# Swapping side chains on a minibinder for acylphosphatase

The target is a eukaryotic acylphosphatase: MPRIKYEVFGKVQGVGFRATTQDLAQHIGSLTGYVRNTDRDTVEGEAQGTSARLDKFISGLEKSPAGRVDRVERHDVDEVSGENSFTA

The starting design is a 90-residue minibinder: SLRKGREERIKREVKAGLEELIENISRMSVDEARRAFLRLHERLAEVVKYKPLYYRRPHARKRRRALNAKTLEDIKDVSEDEEKFIELIP

Structure prediction before any mutation:
Amino acid sequence: MPRIKYEVFGKVQGVGFRATTQDLAQHIGSLTGYVRNTDRDTVEGEAQGTSARLDKFISGLEKSPAGRVDRVERHDVDEVSGENSFTA
Amino acid sequence: SLRKGREERIKREVKAGLEELIENISRMSVDEARRAFLRLHERLAEVVKYKPLYYRRPHARKRRRALNAKTLEDIKDVSEDEEKFIELIP
């Protein structure tokens, strides 16, 4: 199962971005992972699912209805077994 | 459709109002700016209420941000976020 690490740059802390990202993952379905604030005014996390669902997830982050997103970076990481949810 | 036409007119109306609010905000009190934002926000609710929770929840959170705003900068921030949000509503 593909897994990515991602980081979101822009006006993304203090605007409901993490909760909105959980809603995005639920809306796409069959995605597990997490989202959290960083100490550098960004949001980061990991997401696991099919390549098509991960592409939808990244596109959804770029078009998030929370805050204002400047860019999203991503790279592949190793799969995690037994993960059943997308947490914030 | 007639509904999509109305929705696009409302979006344009609200976006124009937000641009005007942002442009003039330095000459307003916090209470005046909050009320102006909330009027526009309530107008936008006419579009958002027919959309999935994915859009309705961020809209509701912006209302809370405006109600809790302490400075003109807080109102300006949420107004700019709402302006971008309008472009994303299906």

Every structure and binding outcome below is a computer prediction, not a measurement.

## Trial 1: Y54F/D81N

The binder's Y54 rests against target T20, D23, L24 and P65, while its D81 touches G67 and forms a salt bridge with R68. Here Y54F/D81N sharply lowers predicted binding, and the starting design remains the current lead. No reliable complex emerges, so the lost hydroxyl and lost charge cannot be judged separately.

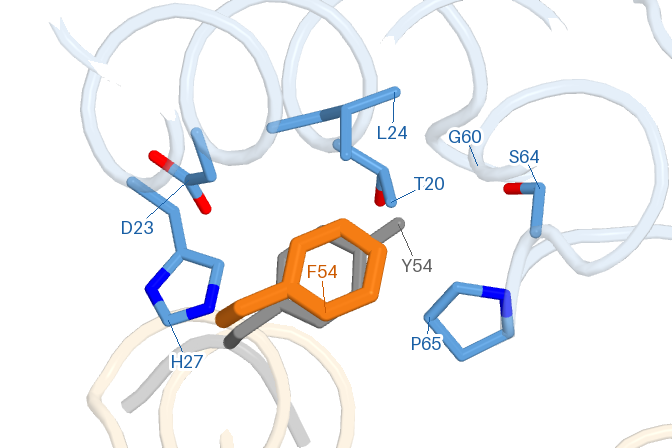
Y54F near target T20, D23, L24 and P65, with the old side chain gray, the new one orange and target residues blue. Each close-up shows one of several predicted models, with close polar atoms joined by dashes; the text goes by what most predictions agree on, which may be fewer bonds.

## Trial 2: R57Y/L88R

Binder R57 pairs with target D23, and binder L88 lies against target K63. The predicted call on R57Y/L88R is much weaker binding than the current lead. The model cannot place this variant with confidence. Removing a salt bridge and putting a positive charge near a lysine could both hurt.

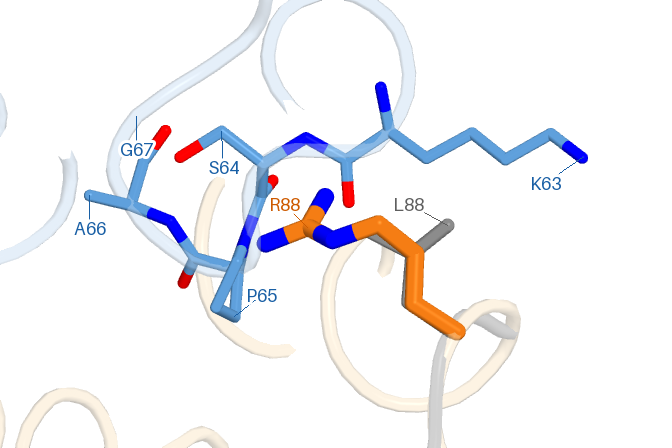
L88R overlaid on the earlier design's pose, near target K63 to G67.

## Trial 3: Y54F/P58V/D81N

The swaps from trial 1 return, joined by one at binder P58, which touches target P65. Y54F/P58V/D81N leaves the modelled hold far tighter, and this variant becomes the current lead.

F54 contacts target T20, D23, L24 and H27, V58 still meets P65, and N81 trades the R68 salt bridge for a hydrogen bond to the G67 backbone. Binder R57 gains a hydrogen bond to target Q26. Only P58V separates this variant from trial 1, so it makes the difference in this background. Proline lacks the backbone NH that a helix needs, and valine probably steadies the binder's third helix.

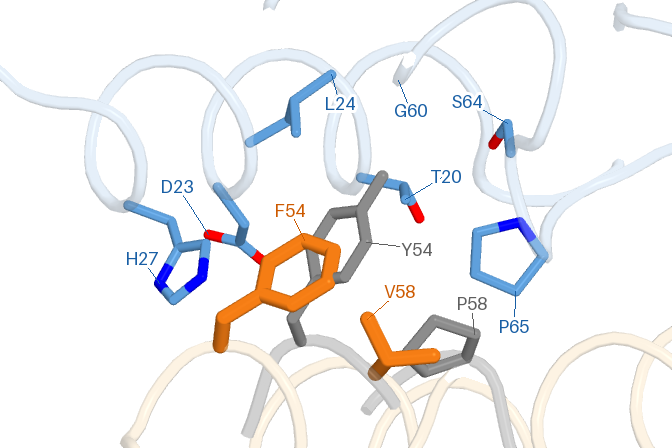
Y54F and P58V near target T20, D23, L24, H27 and P65.

## Trial 4: F54K/R65Y/N81F

Binder F54 covers the target helix from T20 to H27, while binder R65 and N81 hydrogen-bond to the backbone of target V15 and G67, respectively. Compared with the current lead, F54K/R65Y/N81F produces far looser predicted binding. No dependable pose is found, perhaps because the ring at 54 and both backbone partners change together.

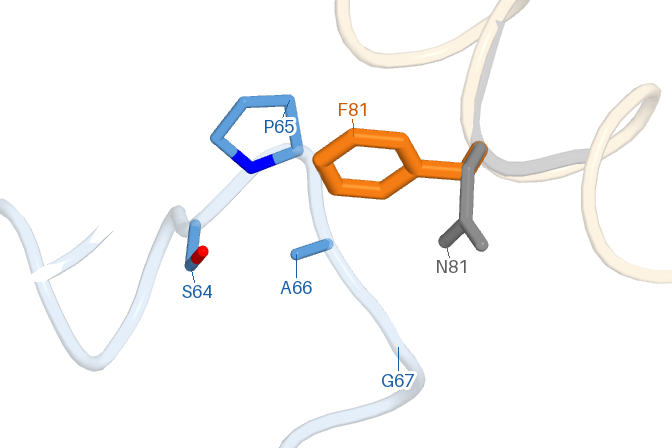
N81F overlaid on the earlier design's pose, near target S64 to G67.

## Trial 5: F54Q/R65H/L88M

Binder F54 and R65 change again, along with L88, which now leans on target P65. With F54Q/R65H/L88M, the binder ranks far below the current lead in predicted binding. Its placement is uncertain. Glutamine offers little nonpolar surface to target L24, and histidine may be too short to reach V15.

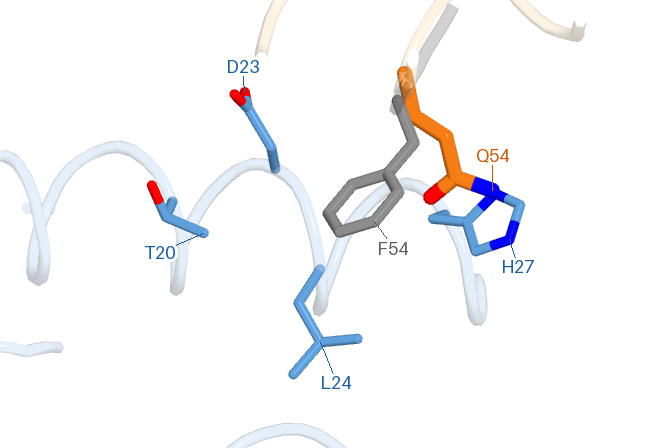
F54Q overlaid on the earlier design's pose, near target T20, D23, L24 and H27.

## Trial 6: Y50R/F54Y

Binder Y50 has no lasting contact with the target, whereas F54 sits against its helix. Here Y50R/F54Y raises predicted binding, and both swaps pass into the current lead. Y54 touches target D23, L24 and H27, R50 stays clear of the interface, and binder K62 loses a hydrogen bond to the P65 backbone. These contacts do not explain the gain.

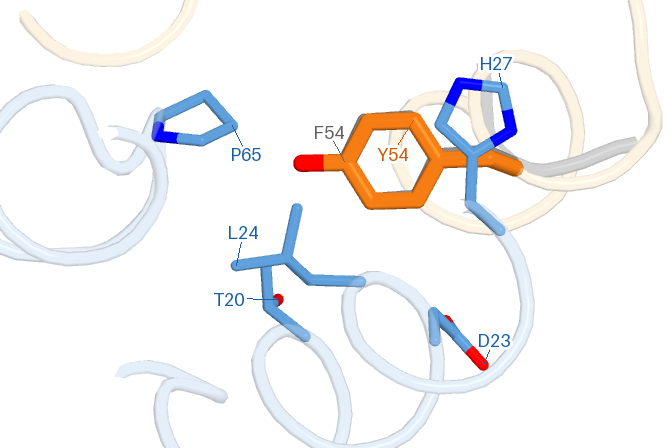
F54Y near target T20, D23, L24, H27 and P65.

## Trial 7: K62L/F85L

Binder K62 only grazes target P65, while F85 rests on it. The computed verdict on K62L/F85L is improved binding, making this the current lead. Both leucines merely brush P65, but binder P52 now meets target H27 and binder K84 meets P65. The pair may let the binder settle more closely, though neither swap can be credited alone.

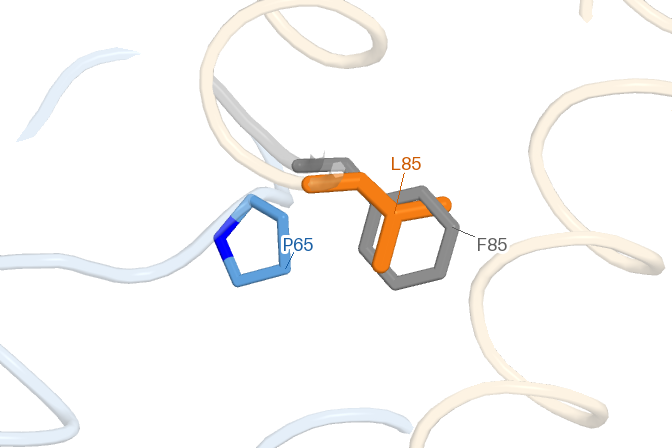
F85L beside target P65.

## Trial 8: R65W/N81M/L88D

Binder R65 and N81 bond to the target backbone at V15 and G67, and L88 touches target P65. R65W/N81M/L88D leaves the predicted hold far looser than the current lead's. W65 and M81 still touch their loops but lose the hydrogen bonds, and D88 falls out of contact. Bulk seems a poor substitute for these polar links.

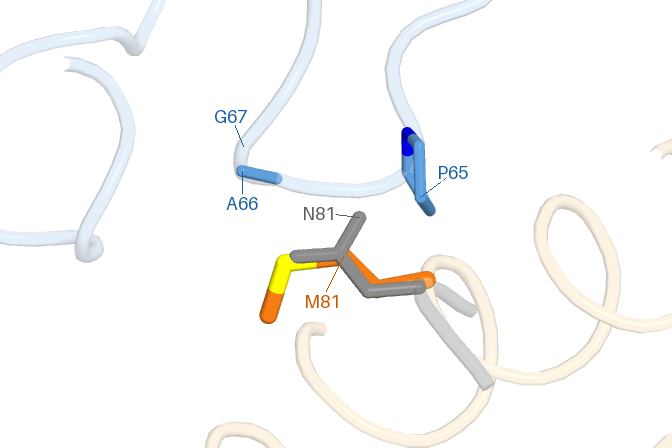
N81M near target P65, A66 and G67.

## Trial 9: R57Y/R65V

Binder R57 engages target D23 and Q26, and R65 reaches target V15. Against the current lead, R57Y/R65V produces looser modelled binding. Y57 touches D23 without the salt bridge or the Q26 hydrogen bond, and V65 makes no stable contact. Arginine's length and hydrogen-bond donors probably suit both sites.

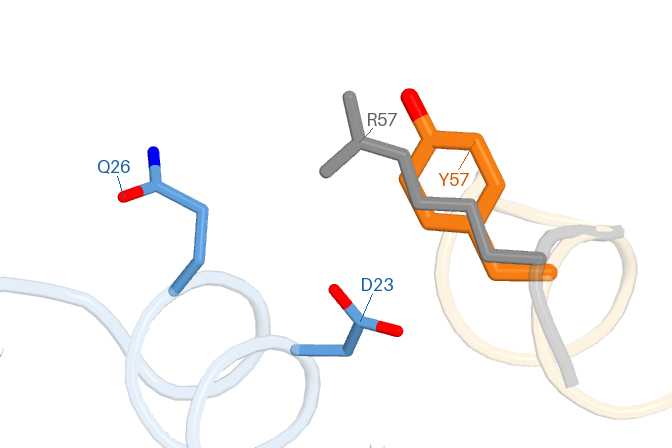
R57Y near target D23 and Q26.

## Trial 10: P52R/Y54D

Binder P52 and Y54 both touch target H27, and Y54 also covers T20, D23 and L24. With P52R/Y54D, the binder is expected to rank far below the current lead. R52 adds a hydrogen bond to H27, but D54 touches only D23. Replacing a broad ring with an acid beside another acid likely outweighs that new bond.

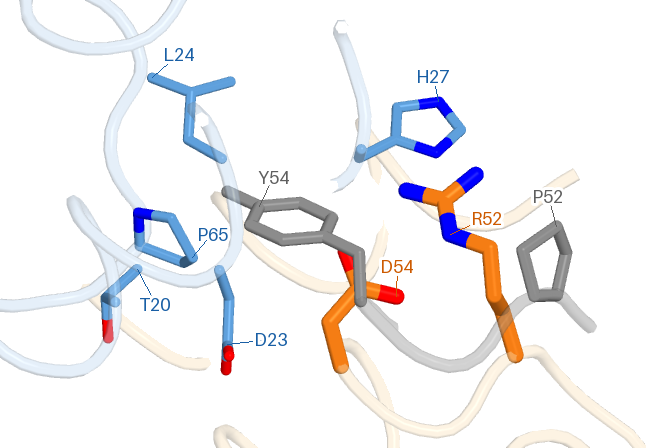
Y54D and P52R near target T20, D23, L24, H27 and P65.

## Trial 11: E23R/E82L

Neither E23 nor E82 of the binder makes steady contact with the target. Here E23R/E82L keeps predicted binding about level, and the current lead stays. The new side chains also miss the target, which probably explains why such different chemistry is tolerated.

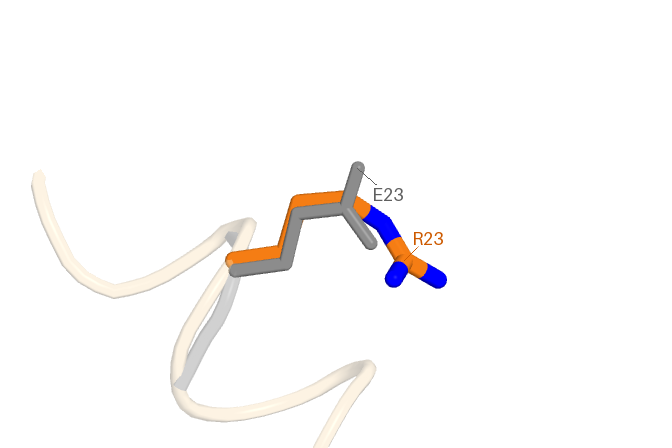
E23R, with no target residue close enough to draw.

## Trial 12: N81V/L85I

Binder N81 lies along target P65 to G67 and bonds to the G67 backbone, while L85 skims P65. The prediction for N81V/L85I is much weaker binding than the current lead. Both new residues touch P65, but position 81 loses A66 and G67. Valine's side chain cannot hydrogen-bond, and new backbone bonds from binder R65 and K84 apparently do not compensate.

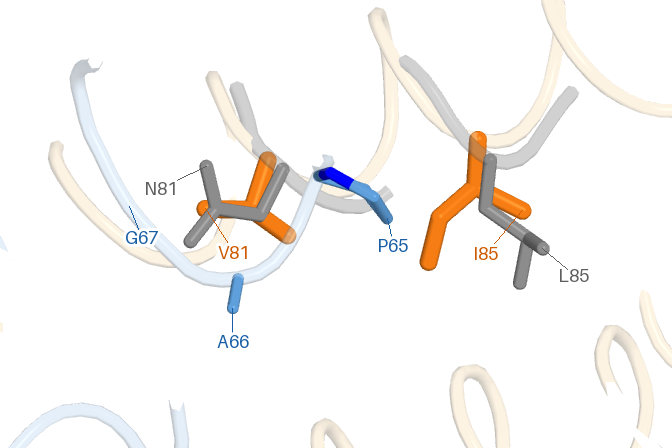
N81V and L85I near target P65, A66 and G67.

## Trial 13: Y54M/R61K

Binder Y54 spans target T20 to H27, and binder R61 touches A19, hydrogen-bonds to T20 and pairs with D23. Y54M/R61K leaves the computed hold far looser than the current lead's. K61 keeps the salt bridge, yet both positions lose T20. Charge and hydrophobicity alone seem insufficient, so the flat ring or arginine's forked tip may matter.

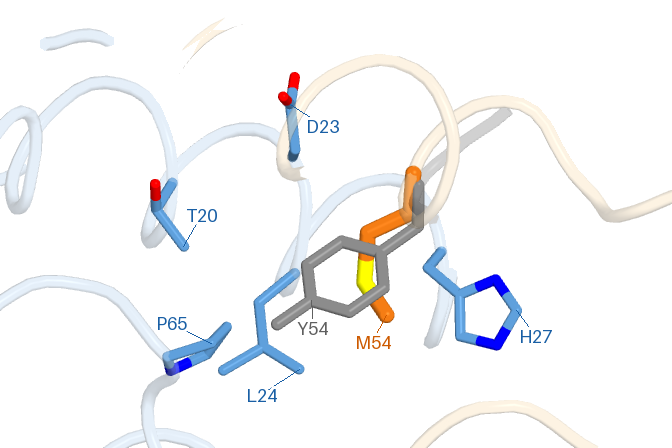
Y54M near target T20, D23, L24, H27 and P65.

## Trial 14: I22R/Y54F

Binder I22 is outside the interface, while Y54 lies on the target helix. Compared with the current lead, I22R/Y54F produces roughly equivalent predicted binding and is not kept. R22 makes no lasting contact, and F54 retains target T20, D23, L24 and H27. The ring appears to matter more than its hydroxyl.

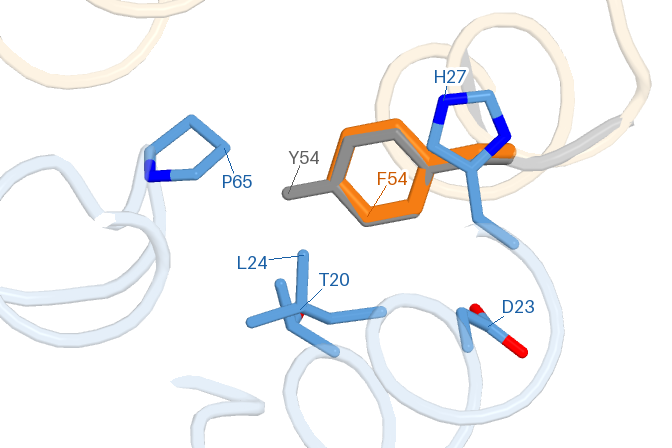
Y54F near target T20, D23, L24, H27 and P65.

## Trial 15: Y54R/R57I/E73D

Binder Y54 and R57 meet the target helix around D23, and binder E73 forms a salt bridge with target K11. With Y54R/R57I/E73D, the binder ranks far below the current lead in modelled binding. No trustworthy complex results. Losing the ring, removing a partner for D23 and shortening the acid could each contribute.

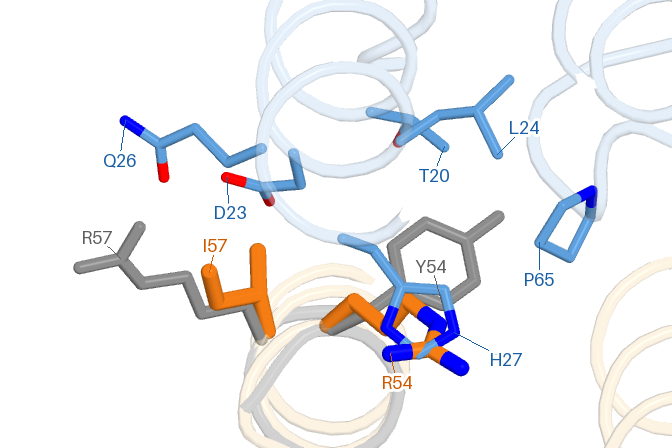
Y54R and R57I overlaid on the earlier design's pose, near target T20, D23, L24, Q26 and H27.

## Trial 16: Y55S/N81L

Binder Y55 leans on target H27, and N81 bonds to the target's G67 backbone. Here Y55S/N81L greatly lowers predicted binding relative to the current lead. S55 loses H27, while L81 touches P65 to G67 without the hydrogen bond. Leucine is close to asparagine in shape, which suggests the amide matters, although the missing tyrosine may share the blame.

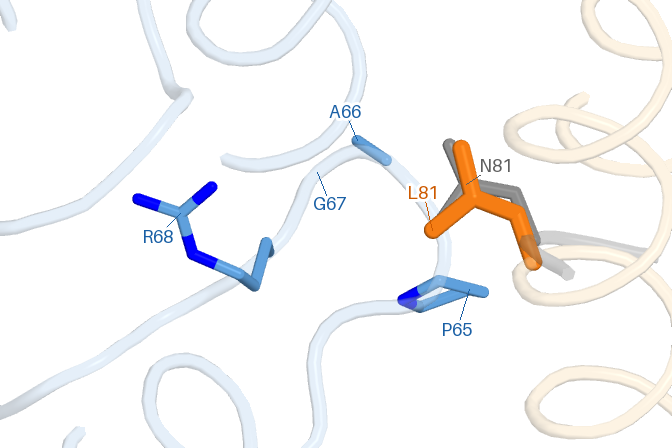
N81L near target P65 to R68.

## Trial 17: P52G/L88E

Binder P52, in a loop, touches target H27, and binder L88 touches target P65. The computed call on P52G/L88E is much weaker binding than the current lead. G52 loses its contact and may loosen the loop. E88 touches target K63 instead of P65 but forms no salt bridge, so the charge appears to gain little.

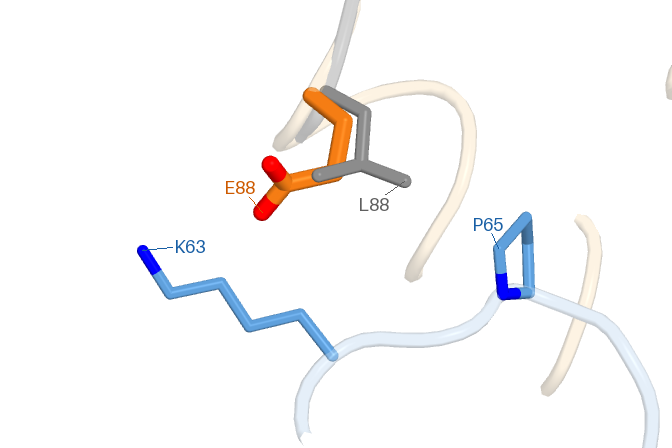
L88E near target K63 and P65.

## Trial 18: R61S/N81V/K84L

Binder R61 engages target A19, T20 and D23, while binder N81 and K84 both hydrogen-bond to the G67 backbone. R61S/N81V/K84L leaves the predicted hold far looser than the current lead's. The model finds no convincing placement, plausibly because polar links to both the helix and the loop are removed.

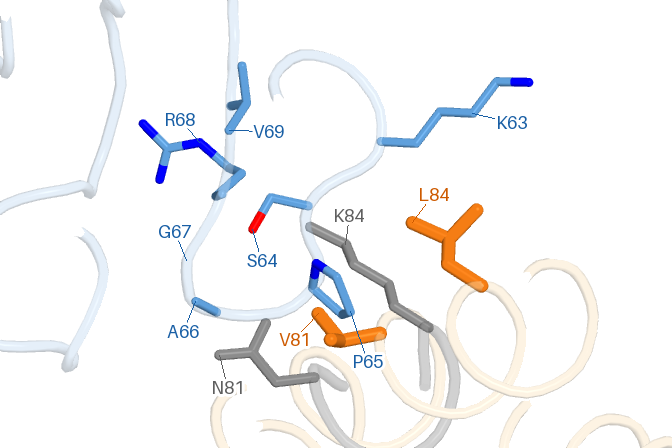
N81V and K84L near target K63 to V69.

## The final design: Y50R/P58V/K62L/D81N/F85L

The best design comes from trial 7, with position 54 back at its original tyrosine. Its interface is modelled with confidence, and it is predicted to bind far better than the start.

Its sequence is: SLRKGREERIKREVKAGLEELIENISRMSVDEARRAFLRLHERLAEVVKRKPLYYRRVHARLRRRALNAKTLEDIKDVSENEEKLIELIP

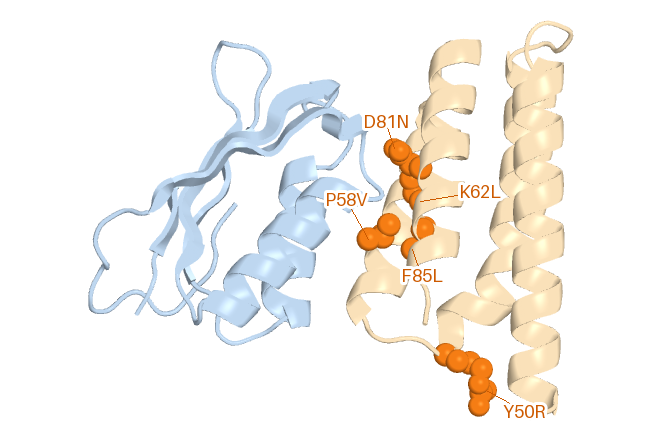
The whole final complex, with the target pale blue, the binder pale orange and side chains that differ from the start as orange spheres.

## What this target wants from a binder

Along the target helix from A19 to H27, the predictions favor an aromatic ring, tyrosine or phenylalanine, at binder position 54. Arginines at 57 and 61 pair with target D23 and reach Q26 and T20, while binder P52 and Y55 rest against H27.

At the target's loops, they favor nonpolar side chains such as binder V58 and L88 against P65, with hydrogen-bond donors for the backbone: N81 and K84 for G67, and R65 for V15. Binder E73 and D77 supply acids for target K11. The kept swaps at 50, 62 and 85 accompany gains but make little direct contact.

The predictions argue against proline at binder position 58, non-aromatic residues at 54, nonpolar residues at 81, charges at 88 and replacing the interface arginines. Apart from P58V, these lessons rest on swaps made together, so they are patterns across variants and not isolated effects.